# Nanobody variants against a Morganellaceae transglutaminase-like domain-containing protein

Target, possibly one domain of the full protein: MVEIARKARFILDGLLARCEVTSTKGTCLYASLMLATMLNRGGYPTRIRGGDGDTDGGLFTSSSRHGHYWCEATADNTDFVVDLTADQFGFDAVIIKQANATDWPRYVPGCQDTVDLHVSLKLES

Starting nanobody (VHH): QLQLVESGGGLVQAGGSMRLSCAASRNIFFAIMGWHRQAPGKQRELVAKILFDLTKYADSVKGRFTISRDNTKNTVYLQMNSLKVEDTAVYYCAAGDPFGTDTYWGQGTQVTVSS

The predicted pose of the binder on its target:
């Protein structure tokens, strides 16, 4: 899991650099789609989670709430958050932690039907 | 093996519009897609590129050209408006592989802008 996530972030950084982009801001859904593809191929059942940072989940800090997308991957019946774009909020470039962890940042899943719709629309756009 | 096929080129009057299409043989969702052009006696130059929703344009075409894609058709478009004689060139579709360093090129389509 860790090796796949680090490889995915390395690929993301390379792609953004080739497009002359130096920040991961605005890339979280795309990064999550790429990571989910790689994690599922690696044998880690993975779905995309997200929230709007207001009334329907998101990435929460001690002082702020953010709209965000991330991966939830399963290993040995344990769910993990895997996030490649939390550095836009001042955290590590690659975060891997149990989905129920209480340390910051906290990942509060929004409505899955809403997330799944946004994913489908992005894949079709 | 990724294959790219351009279409939509031809003759157009200055001030006119034209849309180029590039059909890819594989899914392009994570690929860097782009359009380049080469005028006679000049080097090939980048016109536009797209990664996800991120777009970049050469200064000479900003505000006149729009790159877009349709992921369900594995197709990338270049909408060219307010065409100038200086836009006359062979236009090439390009794809960058996200998992490697290879660049794949189409065979090109001629665009000729007459005054």
């Amino acid at each position: 899991m860790v090796e796949i996530a680090r490889k995915a972030r390395f690929i993301l950084d390379g792609l953004l650099a080739r497009c002359e982009v130096t920040s991961t801001k605005g890339t979280c859904l795309y990064a999550s789609l790429m990571l989910a593809t790689m994690l599922n191929r690696g044998g880690y059942p993975t779905r995309i989670r997200g929230g709007d940072g207001d009334t329907d989940g998101g990435l929460f800090t001690s002082s702020s709430r953010h709209g965000h997308y991330w991966c939830e991957a399963t290993a040995d019946n344990t769910d993990f958050v895997v996030d490649l774009t939390a550095d836009q909020f001042g955290f590590d470039a690659v975060i891997i932690k149990q989905a129920n962890a209480t340390d910051w940042p906290r990942y509060v899943p929004g409505c899955q039907d809403t997330v799944d719709l946004h994913v489908s629309l992005k894949l079709e756009s | 093996q990724l294959q790219l096929v351009e279409s939509g080129g031809g003759l157009v009057q200055a001030g006119g519009s034209m849309r180029l299409s590039c059909a890819a043989s594989r899914n392009i969702f994570f690929a860097i897609m782009g359009w380049h052009r080469q005028a006679p006696g000049k080097q090939r130059e980048l016109v536009a590129k797209i990664l996800f929703d991120l777009t970049k344009y050469a200064d000479s075409v900003k505000g006149r050209f729009t790159i877009s894609r349709d992921n369900t058709k594995n197709t990338v478009y270049l909408q060219m408006n307010s065409l100038k004689v200086e836009d006359t060139a062979v236009y090439y579709c390009a794809a960058g592989d996200p998992f490697g360093t290879d660049t794949y090129w189409g065979q090109g389509t001629q665009v000729t802008v007459s005054s």

The site is mostly helical. Target residues I11, L12, L15, L16 and C19 offer a nonpolar surface beside R18 and the loop residues E20 and V21. Target Y30, L33 and M34 form another patch, joined by the C-terminal residues K122 to S125. The binder meets the site with all three CDR loops and framework residues N71 and T72. Numbering is sequential along each chain and follows no antibody scheme.

Every structure and binding outcome here is a computed prediction, not a measurement. Each mutant is made from and compared with the working design, the best-ranked sequence up to that point.

## F30L/L54Y/F99Y

F30L/L54Y/F99Y ranks far worse than the starting design. Before the swaps, F30 in CDR1 lies against target L33 and M34, L54 in CDR2 against target V21, and F99 in CDR3 against target I11. The mutant cannot be placed reliably on the target, and with nonpolar contacts altered in every loop, no single swap can be blamed.

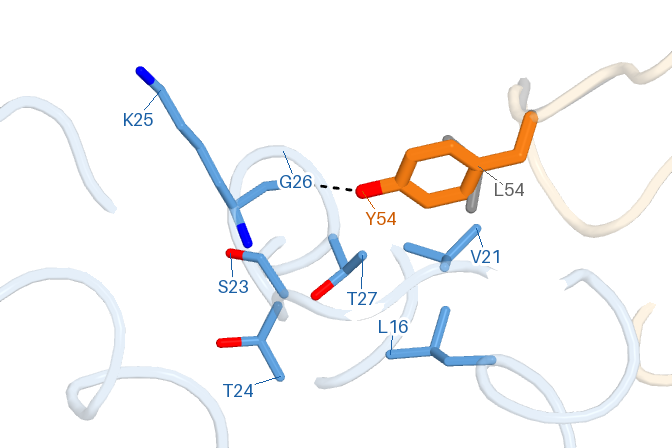
L54Y near target L16, V21 and S23 to T27, with the old side chain in gray, the new one in orange and target residues in blue. In every panel, a dashed line is a polar contact in that particular model; the text goes by what most predictions agree on, which may be fewer bonds.

## F29Y/D53L

The calculation strongly disfavors F29Y/D53L. Binder F29 in CDR1 nestles among target Y30, L33, K122 and L123, while D53 in CDR2 hydrogen-bonds to target Y30 and forms a salt bridge with K122. Leucine can make neither polar interaction, and tyrosine brings a hydroxyl into largely nonpolar surroundings. Either could explain why no dependable binding mode emerges.

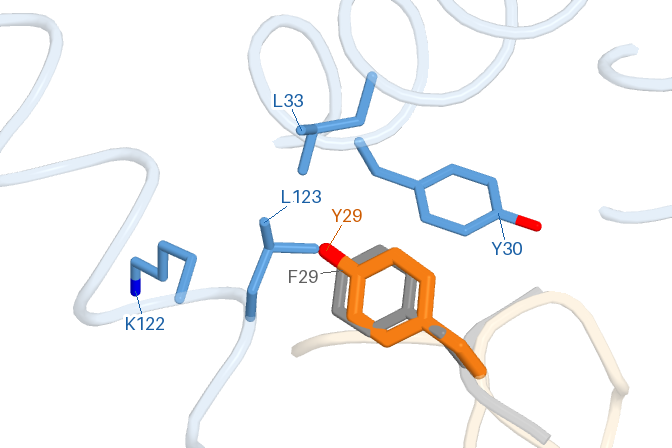
F29Y among target Y30, L33, K122 and L123.

## F30Y/F52I/L54V

F30Y/F52I/L54V ranks much worse, and its placement is uncertain. In the working design, the CDR2 ring of F52 rests on target L12 and Y30. The swaps remove that ring, shorten the side chain facing target V21 and add a hydroxyl near target L33 and M34. Their effects cannot be separated here.

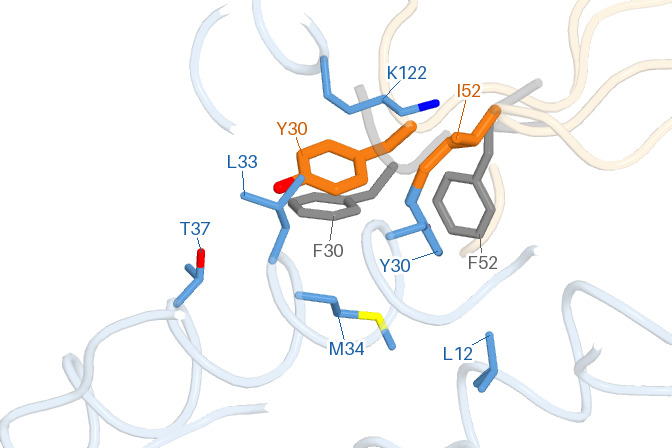
F30Y/F52I with target L12, Y30, L33 and M34.

## F29M/D53N/G96R

F29M/D53N/G96R is heavily disfavored and gives no trustworthy complex. Flexible methionine replaces the binder's F29 ring, and asparagine removes the charge that pairs with target K122. In CDR3, G96 only grazes target R18, so arginine there could bring bulk and like charges together. Any of these may contribute.

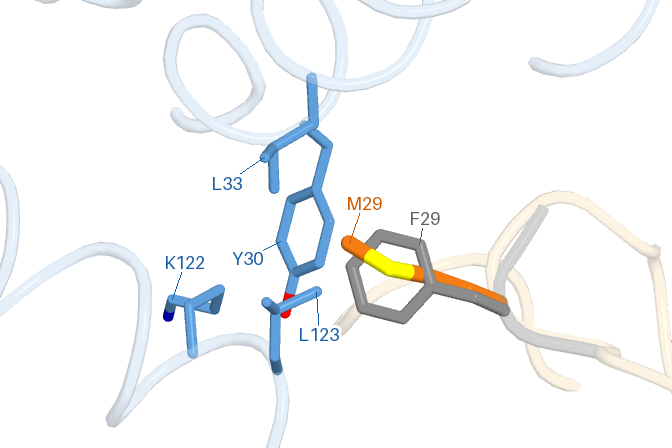
F29M beside target Y30, L33, K122 and L123.

## F99L

F99L ranks about level with the working design and is not carried forward. Leucine meets target I11 as phenylalanine does, which suggests that this CDR3 contact does not require an aromatic ring.

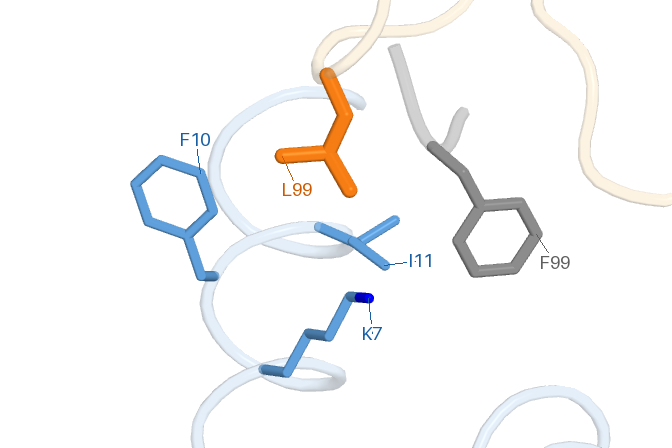
F99L near target K7, F10 and I11, with the old binder laid onto the new pose.

## F30Y/D53L/F99Y

With F30Y/D53L/F99Y, the design ranks far worse and has no well-defined position on the target. Hydroxyls are added to the binder rings facing target L33, M34 and I11, and the carboxylate that engages target Y30 and K122 is removed. Every mutant so far that lacks D53 fares badly, although each carries other swaps too.

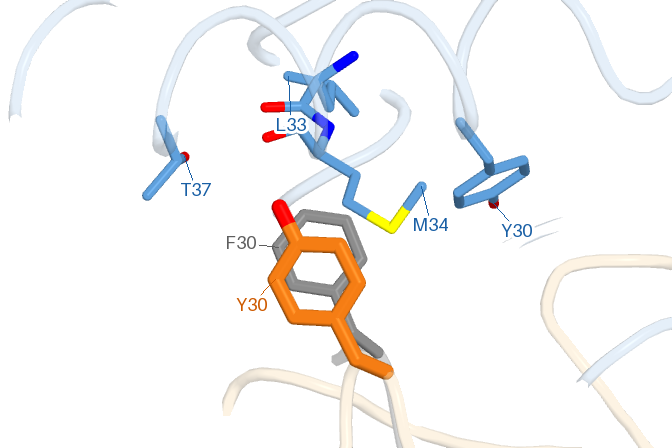
Binder F30Y near target Y30, L33, M34 and T37.

## F52I

F52I alone is strongly disfavored by the calculation. Isoleucine is still hydrophobic, but it is smaller and branches near the backbone, so it probably cannot cover target L12 and Y30 as the flat ring does. The mutant's own contacts are too uncertain to read. This swap could be enough to account for the earlier F30Y/F52I/L54V result.

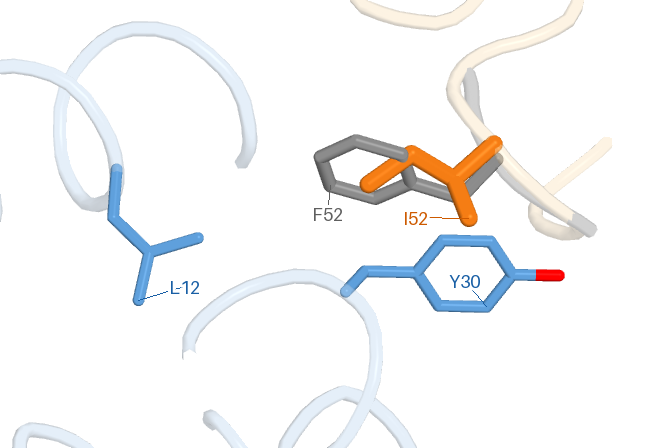
F52I beside target L12 and Y30, with the mutant laid onto the earlier design's pose.

## L51V

L51V ranks worse. Binder L51 in CDR2 reaches L15, L16 and C19 along one face of a target helix. Valine is a carbon shorter and may fail to span them, though the mutant is not placed firmly enough to confirm this.

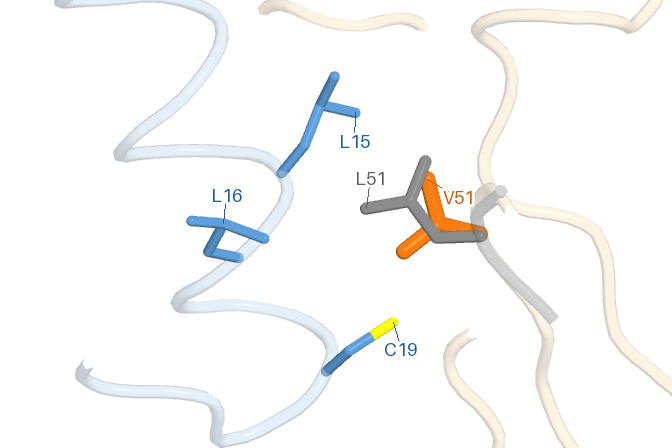
L51V facing target L15, L16 and C19.

## L51F/D97L/P98F

L51F/D97L/P98F ranks far worse, leaving the binding mode unresolved. Phenylalanine may crowd the target helix where binder L51 fits. In CDR3, the mutant also loses the charge of D97, which skims target R18, and the backbone restraint of P98, which leans on target L15. The loss could come from either loop.

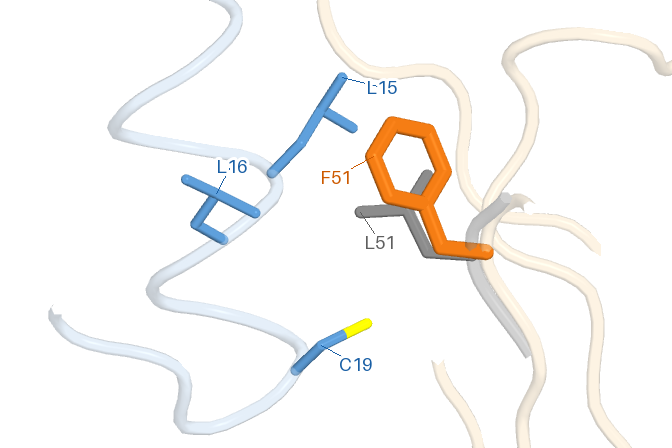
L51F at target L15, L16 and C19, with the mutant laid onto the earlier design's pose.

## F30Y

On its own, F30Y is disfavored. The binder's tyrosine keeps the ring contact with target L33 and M34 and adds hydrogen bonds to their backbone, so the contacts do not explain the decline. One possibility is that taking the hydroxyl out of water costs more than those bonds return.

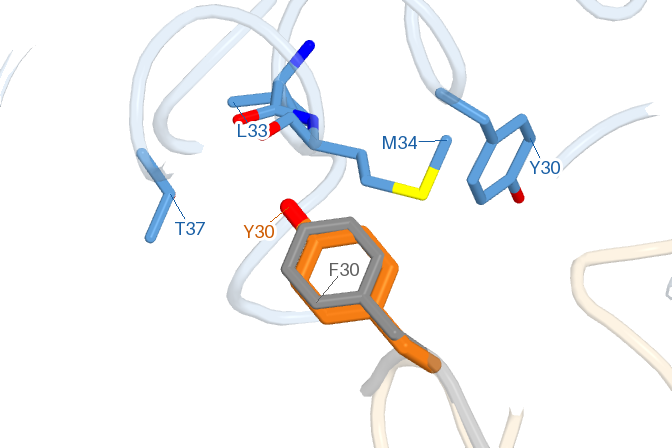
Binder F30Y against target L33 and M34, with target Y30 and T37 also drawn.

## A31N/G96S

A31N/G96S ranks better and replaces the start as the working design. Binder position 31 in CDR1 has no persistent target contact with either residue, and serine at 96, like glycine, only brushes target R18. Elsewhere, binder K49 loses its contact with target C19. These contacts leave the gain unexplained; an effect on loop shape from either swap is possible.

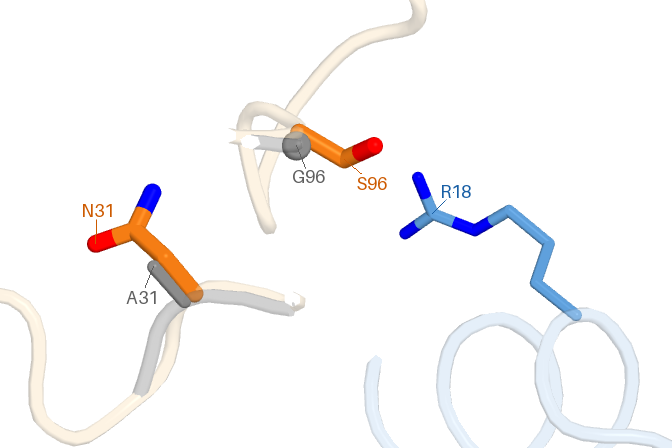
A31N/G96S with target R18.

## K49N

The calculation disfavors K49N. In the working design, K49 in CDR2 hydrogen-bonds to the backbone of target R18 and forms a salt bridge with E20. The mutant sits differently on the target, with its asparagine only just reaching target L123. Lysine's length and positive charge therefore seem to help orient the binder.

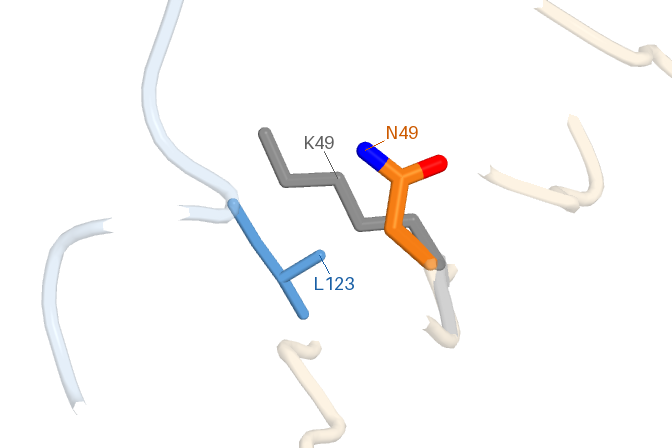
K49N and target L123, with the old binder laid onto the new pose.

## S96T/P98F/F99L

S96T/P98F/F99L ranks much worse, with no reliable placement. Beforehand, binder S96 lightly contacts target R18, P98 skirts target I11, L15 and R18, and F99 rests on I11. F99L was neutral earlier, so suspicion falls more on the added branch at 96 or the exchange of proline for a bulky aromatic, though neither is tested alone.

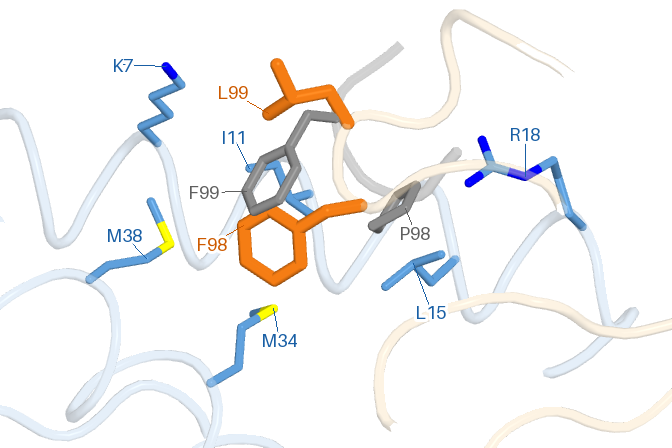
P98F/F99L near target I11, L15, R18 and M34.

## F29T

F29T is disfavored. The binder's phenylalanine fits against target Y30, L33, K122 and L123, whereas threonine makes only glancing contact with Y30 and L123. A small polar side chain apparently leaves much of this surface uncovered.

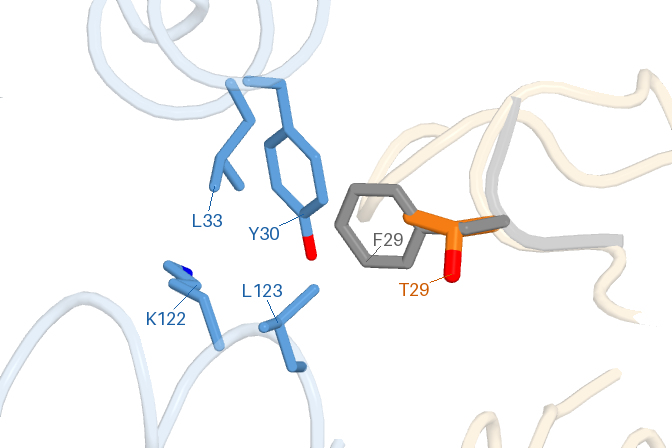
F29T amid target Y30, L33, K122 and L123.

## N31D/S96V/T103E

N31D/S96V/T103E is favored by the calculation and becomes the working design. Valine at binder position 96 settles against target R18, which serine only grazes. Positions 31 in CDR1 and 103 in CDR3 gain negative charge but have no lasting target contact before or after. The closer fit at 96 is the visible change, but the gain belongs to the swaps as a group.

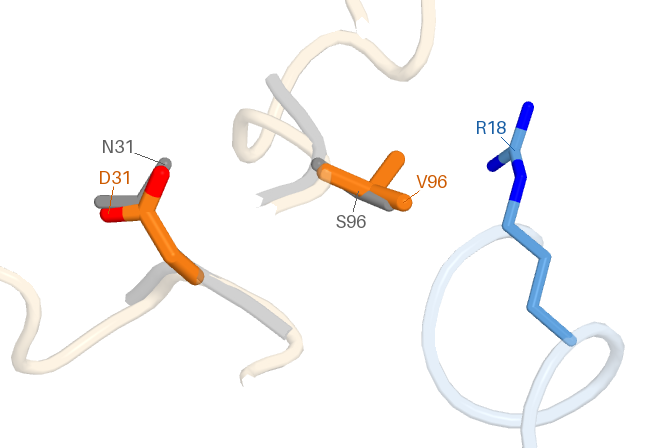
N31D/S96V with target R18.

## F99L alongside D31, V96 and E103

In this background, F99L ranks better and is kept. Binder residue 99 still meets target I11, while binder L51 loses its contact with target L16, so the contacts offer no clear reason for the gain. The same swap was neutral in the starting design, suggesting that its value depends on the surrounding sequence.

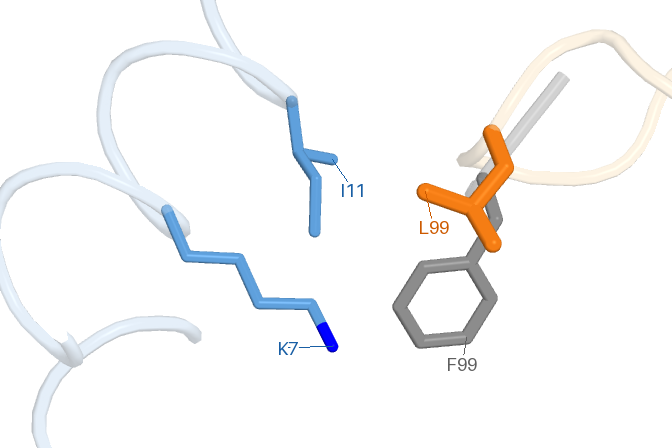
F99L beside target K7 and I11.

## V96S

V96S is favored and carried forward. In the working design, V96 now makes only marginal contact with target R18. Serine hydrogen-bonds to that arginine, and the backbone of binder D97 gains a hydrogen bond to it as well, which plausibly explains the improvement. Serine made no such bond earlier, so the intervening swaps may have changed how CDR3 presents it.

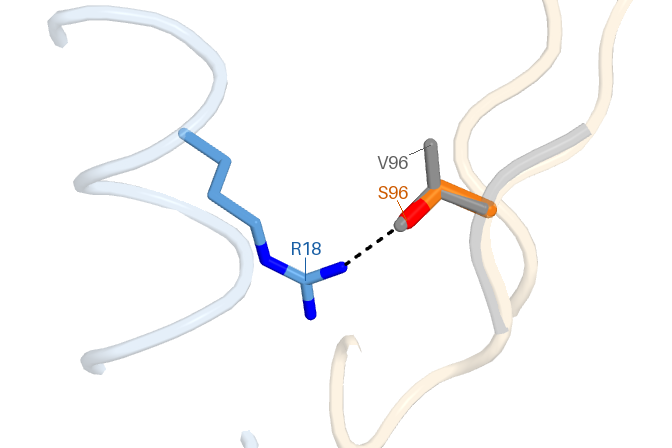
V96S next to target R18.

## The final design: A31D/G96S/F99L/T103E

The best design overall ranks far better than the start, and its interface is predicted with confidence.

Final sequence: QLQLVESGGGLVQAGGSMRLSCAASRNIFFDIMGWHRQAPGKQRELVAKILFDLTKYADSVKGRFTISRDNTKNTVYLQMNSLKVEDTAVYYCAASDPLGTDEYWGQGTQVTVSS

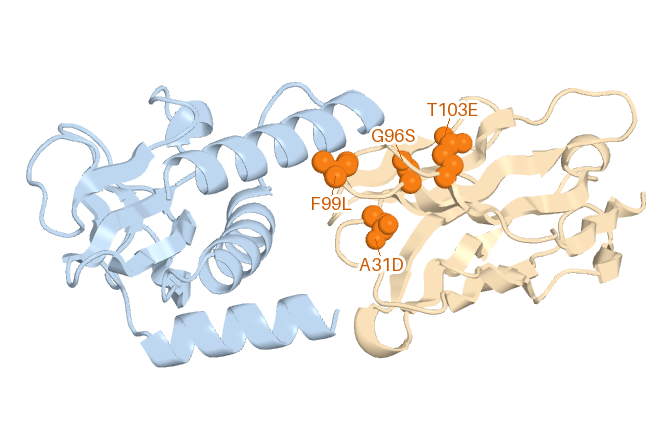
The whole final complex, with the target in pale blue, the binder in pale orange and the side chains that differ from the start as orange spheres.

## What this target wants from a binder

The predictions favor a nonpolar core supplied by CDR1 and CDR2. Binder F29 covers target Y30, L33, K122 and L123; F30 covers target L33 and M34; and F52 lies against target Y30. Binder L51 spans target L15, L16 and C19, with the L16 contact present again in the final model. Single swaps support phenylalanine at 29, 30 and 52 and leucine at 51.

Around that core, the models favor complementary polar groups. Binder K49 engages target E20 and the R18 backbone, and binder D53 engages target Y30 and K122, although D53 is never changed alone. In the final background, CDR3 does best with a small hydroxyl side chain at 96, which joins the backbone of D97 and P98 in hydrogen-bonding to target R18, and with leucine at 99 against target I11.

Binder I32 contacts target L15, R18 and C19, while N71 and T72 meet target S125 and E124 respectively, but none of these positions is varied. The acidic binder residues D31 and E103 are retained without separate evidence of benefit.

The predictions argue against smaller side chains at binder positions 29, 51 and 52, a hydroxyl on the ring at 30, and a short neutral residue at 49. On the weaker evidence of combined swaps, they also favor leaving D53 and P98 in place.